User: A loop tryptophan marks this site on a bacterial pyrimidine/purine nucleoside phosphorylase, the target of a 92-residue minibinder.

Target: MTYQSPQEFSAATVACKANLYFDGQVVSHSLTLVNGEKKTLGVVFPGLYRFETNAAEKMEIIAGQCKVKVADQDGWIGFEAGTWFDVPAKSYFEIEVMDGSVEYVCSYIA

Starting binder: GVEELARAVEEELEKLRGVFEPRGSPYYRILARHHARFKRRASAEELAELLRLLRRLYEAAVAGREEEVDDLFREAQRFMSEVLGRGQNPNH

Predicted structure:
Amino acid sequence: MTYQSPQEFSAATVACKANLYFDGQVVSHSLTLVNGEKKTLGVVFPGLYRFETNAAEKMEIIAGQCKVKVADQDGWIGFEAGTWFDVPAKSYFEIEVMDGSVEYVCSYIA
Amino acid sequence: GVEELARAVEEELEKLRGVFEPRGSPYYRILARHHARFKRRASAEELAELLRLLRRLYEAAVAGREEEVDDLFREAQRFMSEVLGRGQNPNH
Repeated sequence: MTYQSPQEFSAATVACKANLYFDGQVVSHSLTLVNGEKKTLGVVFPGLYRFETNAAEKMEIIAGQCKVKVADQDGWIGFEAGTWFDVPAKSYFEIEVMDGSVEYVCSYIA
Repeated sequence: GVEELARAVEEELEKLRGVFEPRGSPYYRILARHHARFKRRASAEELAELLRLLRRLYEAAVAGREEEVDDLFREAQRFMSEVLGRGQNPNH
């Protein structure tokens, strides 16, 4: 069984207003799927950013490459298009983009 | 004051350009891009803190202390991002 990153979502409700963070260096749109599942689709421009989590999250990398440090991990781990990482609930992660941009899908896990 | 600190930060960035750009390192370009936004929001105290970080980064880079260079680069970026993100709910 081979992991495939999401390429599209059909029949989703998309918030027209973008979510802007860090003076526009992280940008996303919120989606709600027909089954009620919530996601964000986002772009991260070069820099290092810290995000906190309430619910656990799955971060799927669609394009580009980054390095990520989840709070209880040792060191930085590289991720690229077609890879993903999980972040626990009530935790945090840092994401570092050195060149270009990173595109992602964030899902919330109960 | 603020103007002197802003000038000192820009001078230190120019020194870092001289260290990183000849090596093909992206560090100067990333720091400079972030600083362009940071300076519009930074207080004098925040400029002074960034200046201290950049001076330490320069010293480590000249001394060839590469692990320290990577750590200080990240610390400078983290500090600038924290200032850019203050007053926002940290979401994505």

How are swaps in the binder judged?

Model: Structures and binding outcomes alike are computed predictions, not measurements. Each variant is compared with the parent sequence, the best design so far, which changes only when a variant beats it.

User: What happens with isoleucine in place of Arg33 and asparagine in place of Gln77?

Model: Predicted binding is greatly reduced. Arg33, in helix 2, hydrogen-bonds to the target's Gln25 and Pro46 backbone, which isoleucine's side chain cannot do. Position 77, in helix 4, only grazes the target either way, so the lost bonds are the likelier cause, though neither swap is isolated.

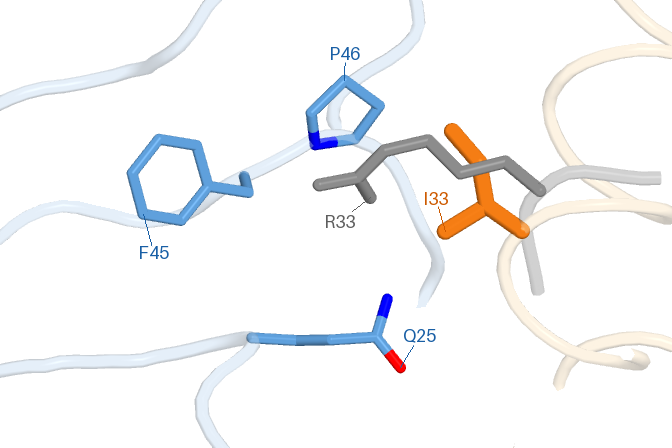
Isoleucine (orange) in place of Arg33 (gray), with target Gln25 and Pro46 (blue). Only one of the repeated predictions is pictured each time, with dashes for its possible hydrogen bonds; only those that persist from model to model count as bonds in the text.

User: And proline in place of Ser81?

Model: This variant is a far poorer predicted binder. Ser81, in helix 4, touches target Phe22 and Tyr49 and hydrogen-bonds to the target's Leu48 backbone. Proline keeps only the Tyr49 contact and may also strain the helix.

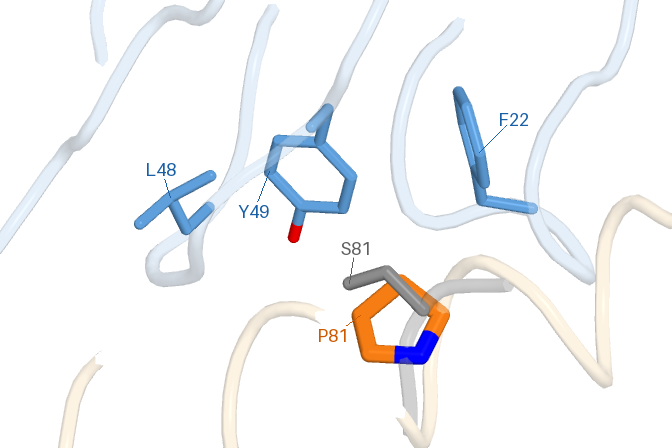
Proline in place of Ser81, with target Phe22, Leu48 and Tyr49.

User: Glutamine in place of Arg33, with histidine in place of Arg78?

Model: The pair is predicted to destabilize the complex severely. Position 33 again loses its hydrogen bonds, while position 78, in helix 4, gives up a salt bridge to target Glu94 and packing against target Leu48. Both replacements may lack arginine's reach.

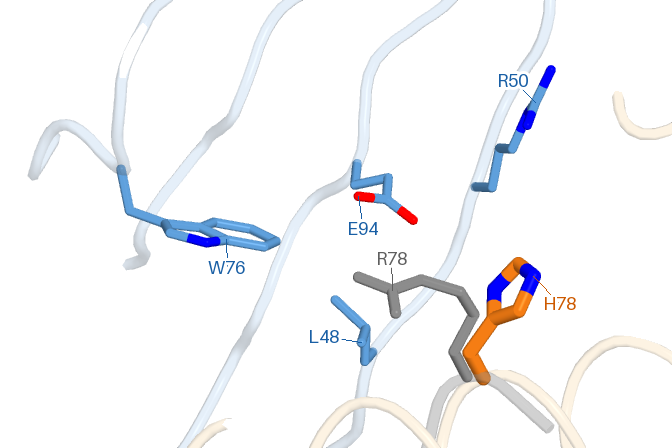
Histidine in place of Arg78, with target Leu48, Arg50 and Glu94.

User: What about phenylalanine in place of His34 and arginine in place of Lys39?

Model: Predicted binding is improved, and both helix 2 swaps enter the parent sequence. His34 rests against target Tyr49; phenylalanine keeps that contact and adds target Gly47. Position 39 makes no lasting contact either way, so the larger, nonpolar ring plausibly explains the gain, although it is not tested alone.

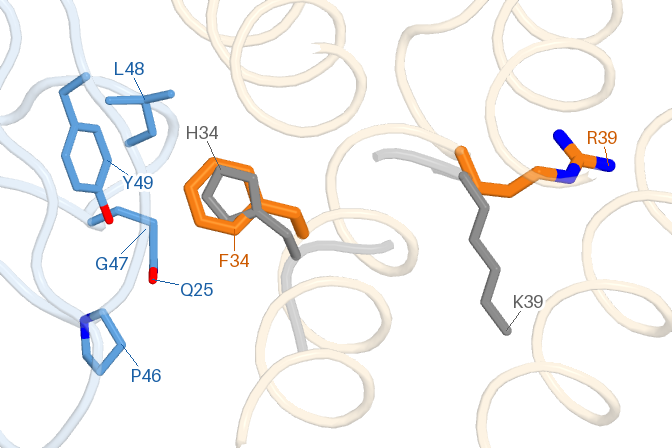
Phenylalanine in place of His34 and arginine in place of Lys39, with target Gly47 and Tyr49.

User: Tyrosine in place of Arg78?

Model: Predicted binding is reduced. Tyrosine leans on target Arg50, abandoning arginine's contacts with target Leu48 and Glu94. A neutral ring cannot replace the salt bridge, which probably contributes.

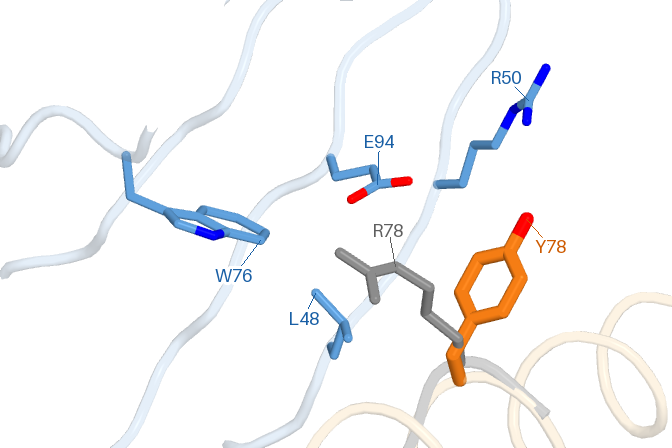
Tyrosine in place of Arg78, with target Leu48, Arg50 and Glu94.

User: How does methionine in place of Gln77 fare?

Model: It gives a better predicted binder, which becomes the parent sequence. Before the swap, Gln77 touches target Leu48 and hydrogen-bonds to its backbone. Methionine forfeits the bond but lies against both Gly47 and Leu48 of the target, suggesting that this patch suits flexible, nonpolar cover.

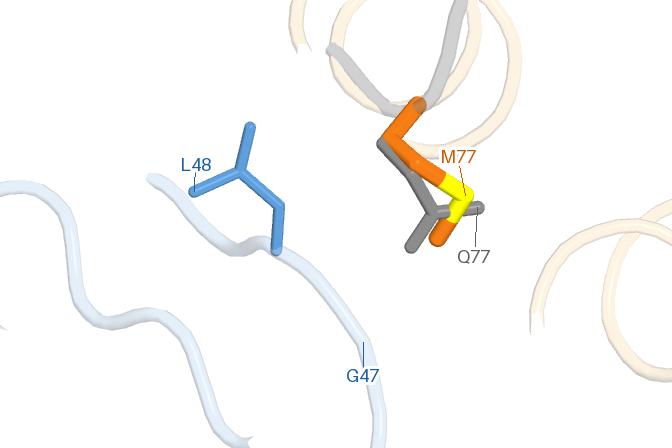
Methionine in place of Gln77, with target Gly47 and Leu48.

User: Tyrosine in place of Leu84?

Model: That swap is predicted to destabilize the complex. Leu84, in helix 4, nestles against target Phe22, whereas tyrosine merely brushes target Asp23. Binder Arg41 also loses its salt bridge to that aspartate. The ring may be too bulky for leucine's spot.

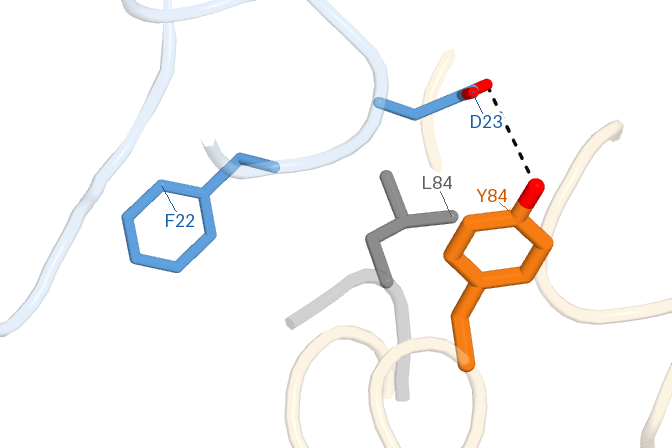
Tyrosine in place of Leu84, with target Phe22 and Asp23.

User: And methionine in place of Arg37?

Model: Predicted binding is essentially unchanged, so arginine stays. Both side chains reach from helix 2 to lie along target Asp23 and Gln25, which suggests that the charge is dispensable here.

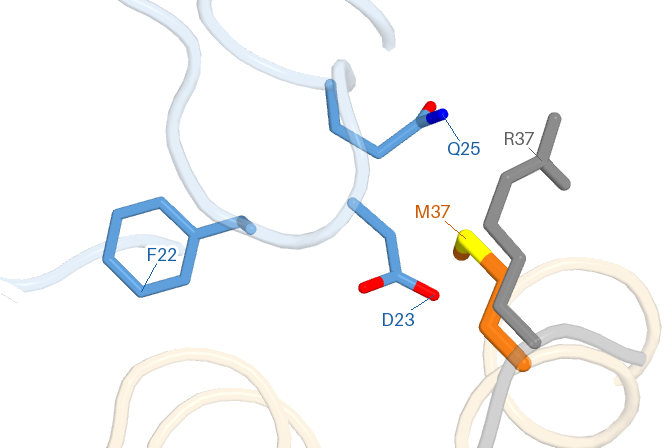
Methionine in place of Arg37, with target Asp23 and Gln25.

User: Isoleucine in place of Leu84, plus glutamate in place of Gln88?

Model: The variant is a comparable predicted binder. Isoleucine, another aliphatic residue, preserves the contact with target Phe22. In the binder's terminal loop, glutamate retains glutamine's contact with target Tyr21 and its hydrogen bond to the Phe22 backbone.

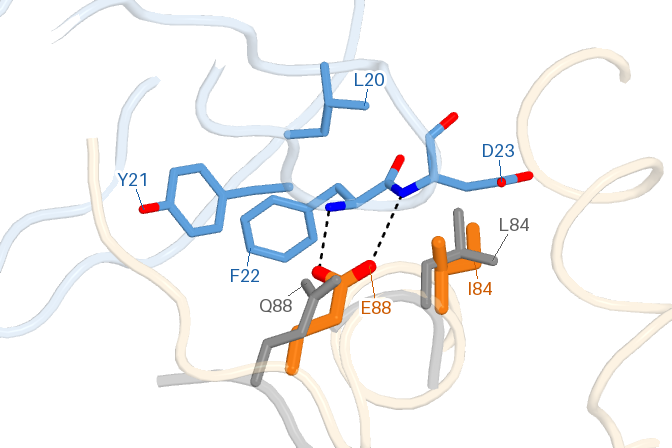
Isoleucine in place of Leu84 and glutamate in place of Gln88, with target Tyr21 and Phe22.

User: What does serine in place of Pro90 do?

Model: It leaves predicted binding about the same. This loop proline only skims target Phe51 and Glu52; serine sits more closely against Glu52, without evident benefit.

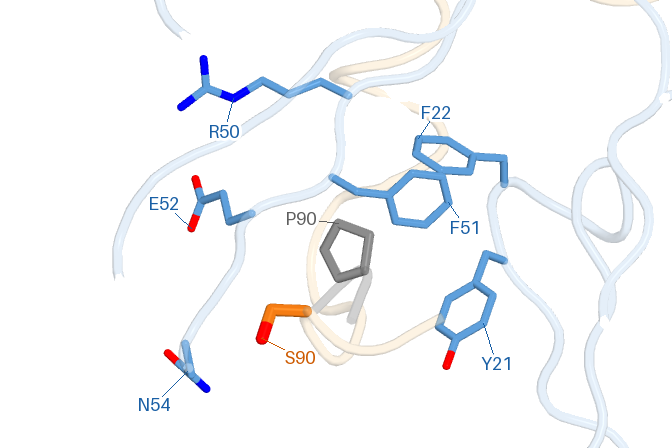
Serine in place of Pro90, with target Phe51 and Glu52.

User: Histidine in place of Arg37 and tyrosine in place of His92?

Model: Predicted binding is effectively unchanged. His37 hydrogen-bonds to target Asp23 and Gln25, where arginine simply rests. At the binder's tip, tyrosine keeps histidine's contacts with target Phe51 and Phe93 and its hydrogen bond to target Glu57. It leaves the target's Cys106 but gains its Tyr21 and Tyr104. The added contacts bring no clear advantage.

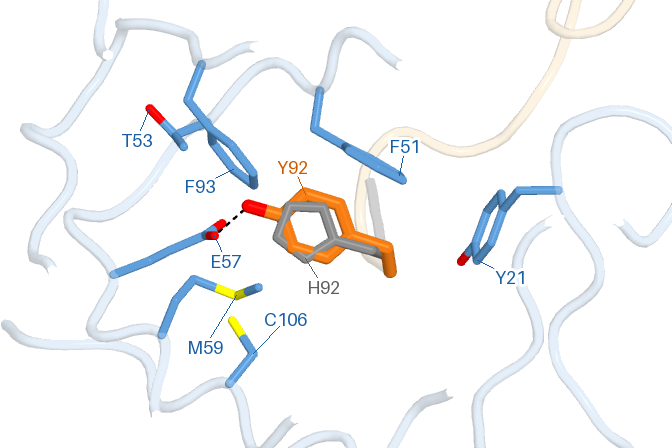
Tyrosine in place of His92, with target Tyr21, Phe51, Glu57 and Phe93.

User: What about tyrosine in place of Arg78 together with threonine in place of Ser81?

Model: Predicted binding is sharply reduced. Tyrosine this time stays against target Leu48 and Glu94, but a hydrogen bond replaces the salt bridge. Threonine still touches target Phe22 yet loses serine's bond to the Leu48 backbone. Tyrosine alone costs less in an earlier parent sequence, so threonine's branched side chain may add to the damage.

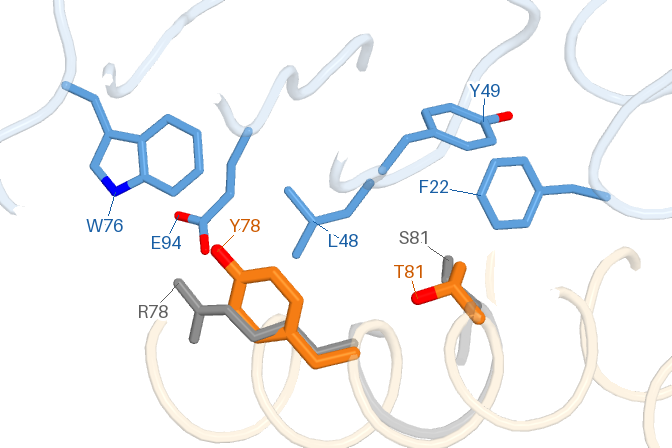
Tyrosine in place of Arg78 and threonine in place of Ser81, with target Phe22, Leu48 and Glu94.

User: Tryptophan in place of Arg74 and tyrosine in place of Met77?

Model: This is a much poorer predicted binder. Arg74, in helix 4, lies against target Leu48 and Trp76, the loop tryptophan, and forms a salt bridge with target Glu96; Met77 covers target Gly47 and Leu48. The variant cannot be placed reliably, so its contacts are unknown, and crowding by two large rings is only a guess.

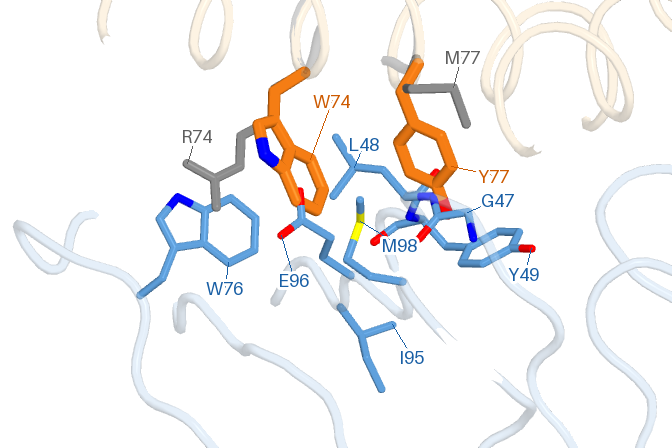
Tryptophan in place of Arg74 and tyrosine in place of Met77, overlaid on the parent's pose, with target Leu48, Trp76 and Glu96.

User: And glutamine in place of Arg41?

Model: Predicted binding is practically unchanged. Arg41, in helix 2, forms a salt bridge with target Asp23, while glutamine makes no lasting contact. That bridge seems expendable, perhaps because binder Arg40 pairs with the same aspartate.

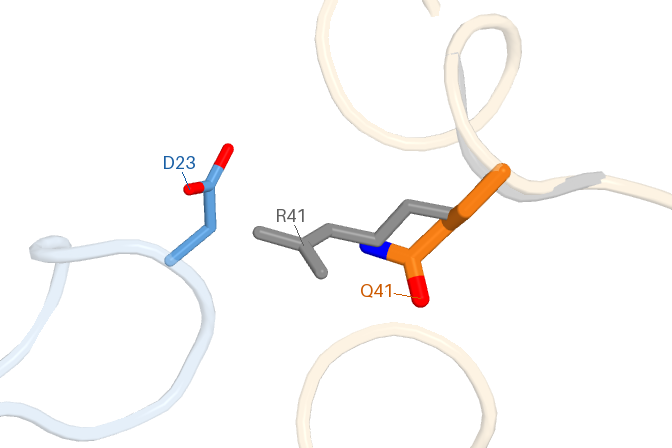
Glutamine in place of Arg41, with target Asp23.

User: Phenylalanine in place of Arg33, with asparagine in place of Arg74?

Model: Together they are predicted to destabilize the complex greatly. No dependable binding arrangement emerges. Removing the side chains that bond to target Gln25 and Glu96 is a plausible cause, but their shares cannot be separated.

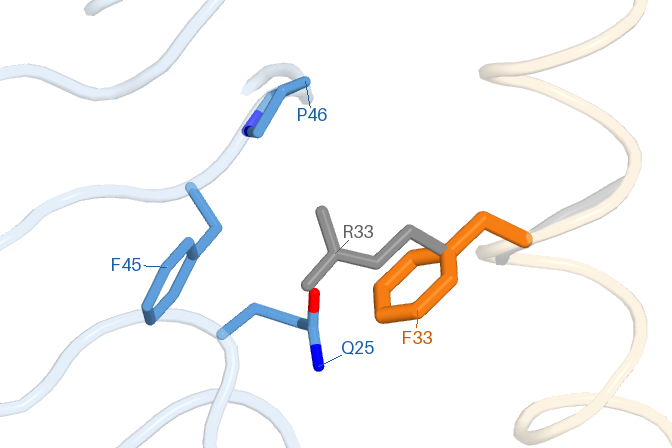
Phenylalanine in place of Arg33, overlaid on the parent's pose, with target Gln25, Phe45 and Pro46.

User: How about lysine in place of Arg37 and tyrosine in place of Arg74?

Model: Predicted binding is strongly reduced. Lysine keeps the contacts with target Asp23 and Gln25. Tyrosine trades the salt bridge to target Glu96 for a hydrogen bond and leaves target Leu48 and Trp76. Since position 37 tolerates other swaps, position 74 is the likelier cause.

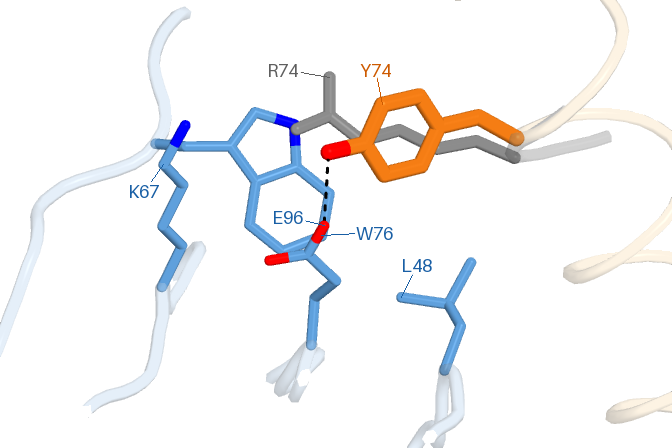
Tyrosine in place of Arg74, with target Leu48, Trp76 and Glu96.

User: Valine in place of Ile30, plus arginine in place of Pro90?

Model: Predicted binding stays about level. In helix 2, valine preserves isoleucine's contacts with target Pro46 and Met98. Arg90 gains packing and hydrogen bonds along target residues 50 to 52, but its charge sits near target Arg50, which may offset them.

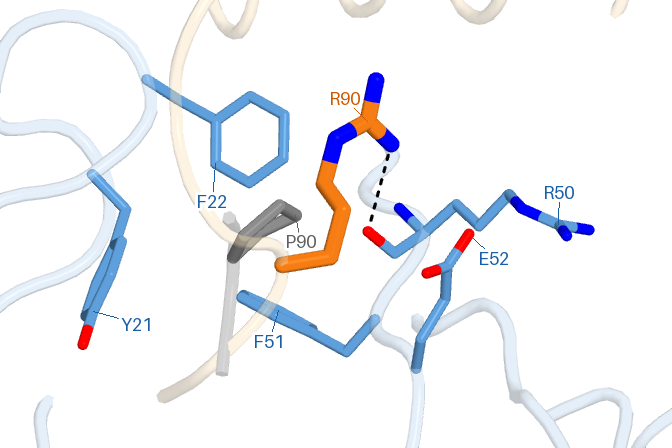
Arginine in place of Pro90, with target Arg50, Phe51 and Glu52.

User: Aspartate in place of Ile30?

Model: The result is a far poorer predicted binder. Aspartate loses target Pro46 and hardly reaches target Met98. A short, charged side chain probably suits this nonpolar patch badly.

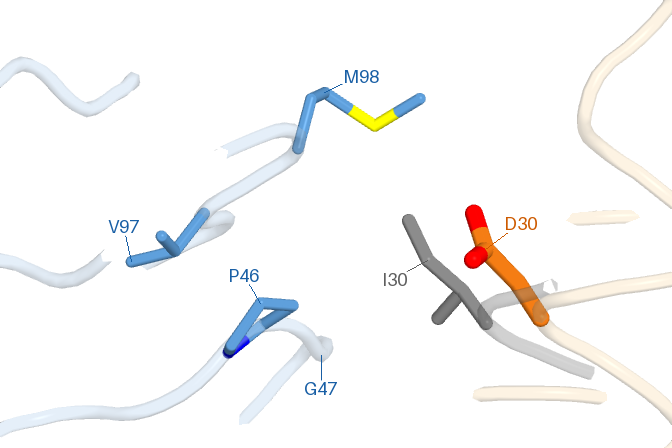
Aspartate in place of Ile30, with target Pro46 and Met98.

User: Which design is best overall, and what does this target want?

Model: The best predicted binder has phenylalanine in place of His34, arginine in place of Lys39 and methionine in place of Gln77, and its interface is modelled with confidence.

Final binder: GVEELARAVEEELEKLRGVFEPRGSPYYRILARFHARFRRRASAEELAELLRLLRRLYEAAVAGREEEVDDLFREAMRFMSEVLGRGQNPNH

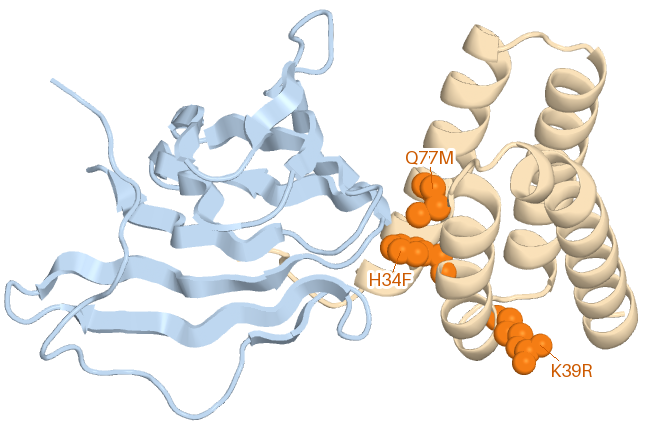
The final complex, with the target pale blue, the binder pale orange and the swapped side chains as orange spheres.

The predictions favor nonpolar cover on the target's stretch from Pro46 to Tyr49: an aliphatic residue at binder position 30, methionine at 77 and probably phenylalanine at 34. They also favor a small serine at 81, bonded to the target's Leu48 backbone, and leucine or isoleucine at 84, against target Phe22. Arginine is preferred at 78, facing target Glu94, and apparently at 74 and 33, facing target Glu96 and Gln25, though those two change only in double swaps.

Binder positions 37, 41, 88, 90 and 92 tolerate the alternatives tried. The predictions argue against aspartate at 30, proline and perhaps threonine at 81, and aromatic rings at 78, 84 and probably 74.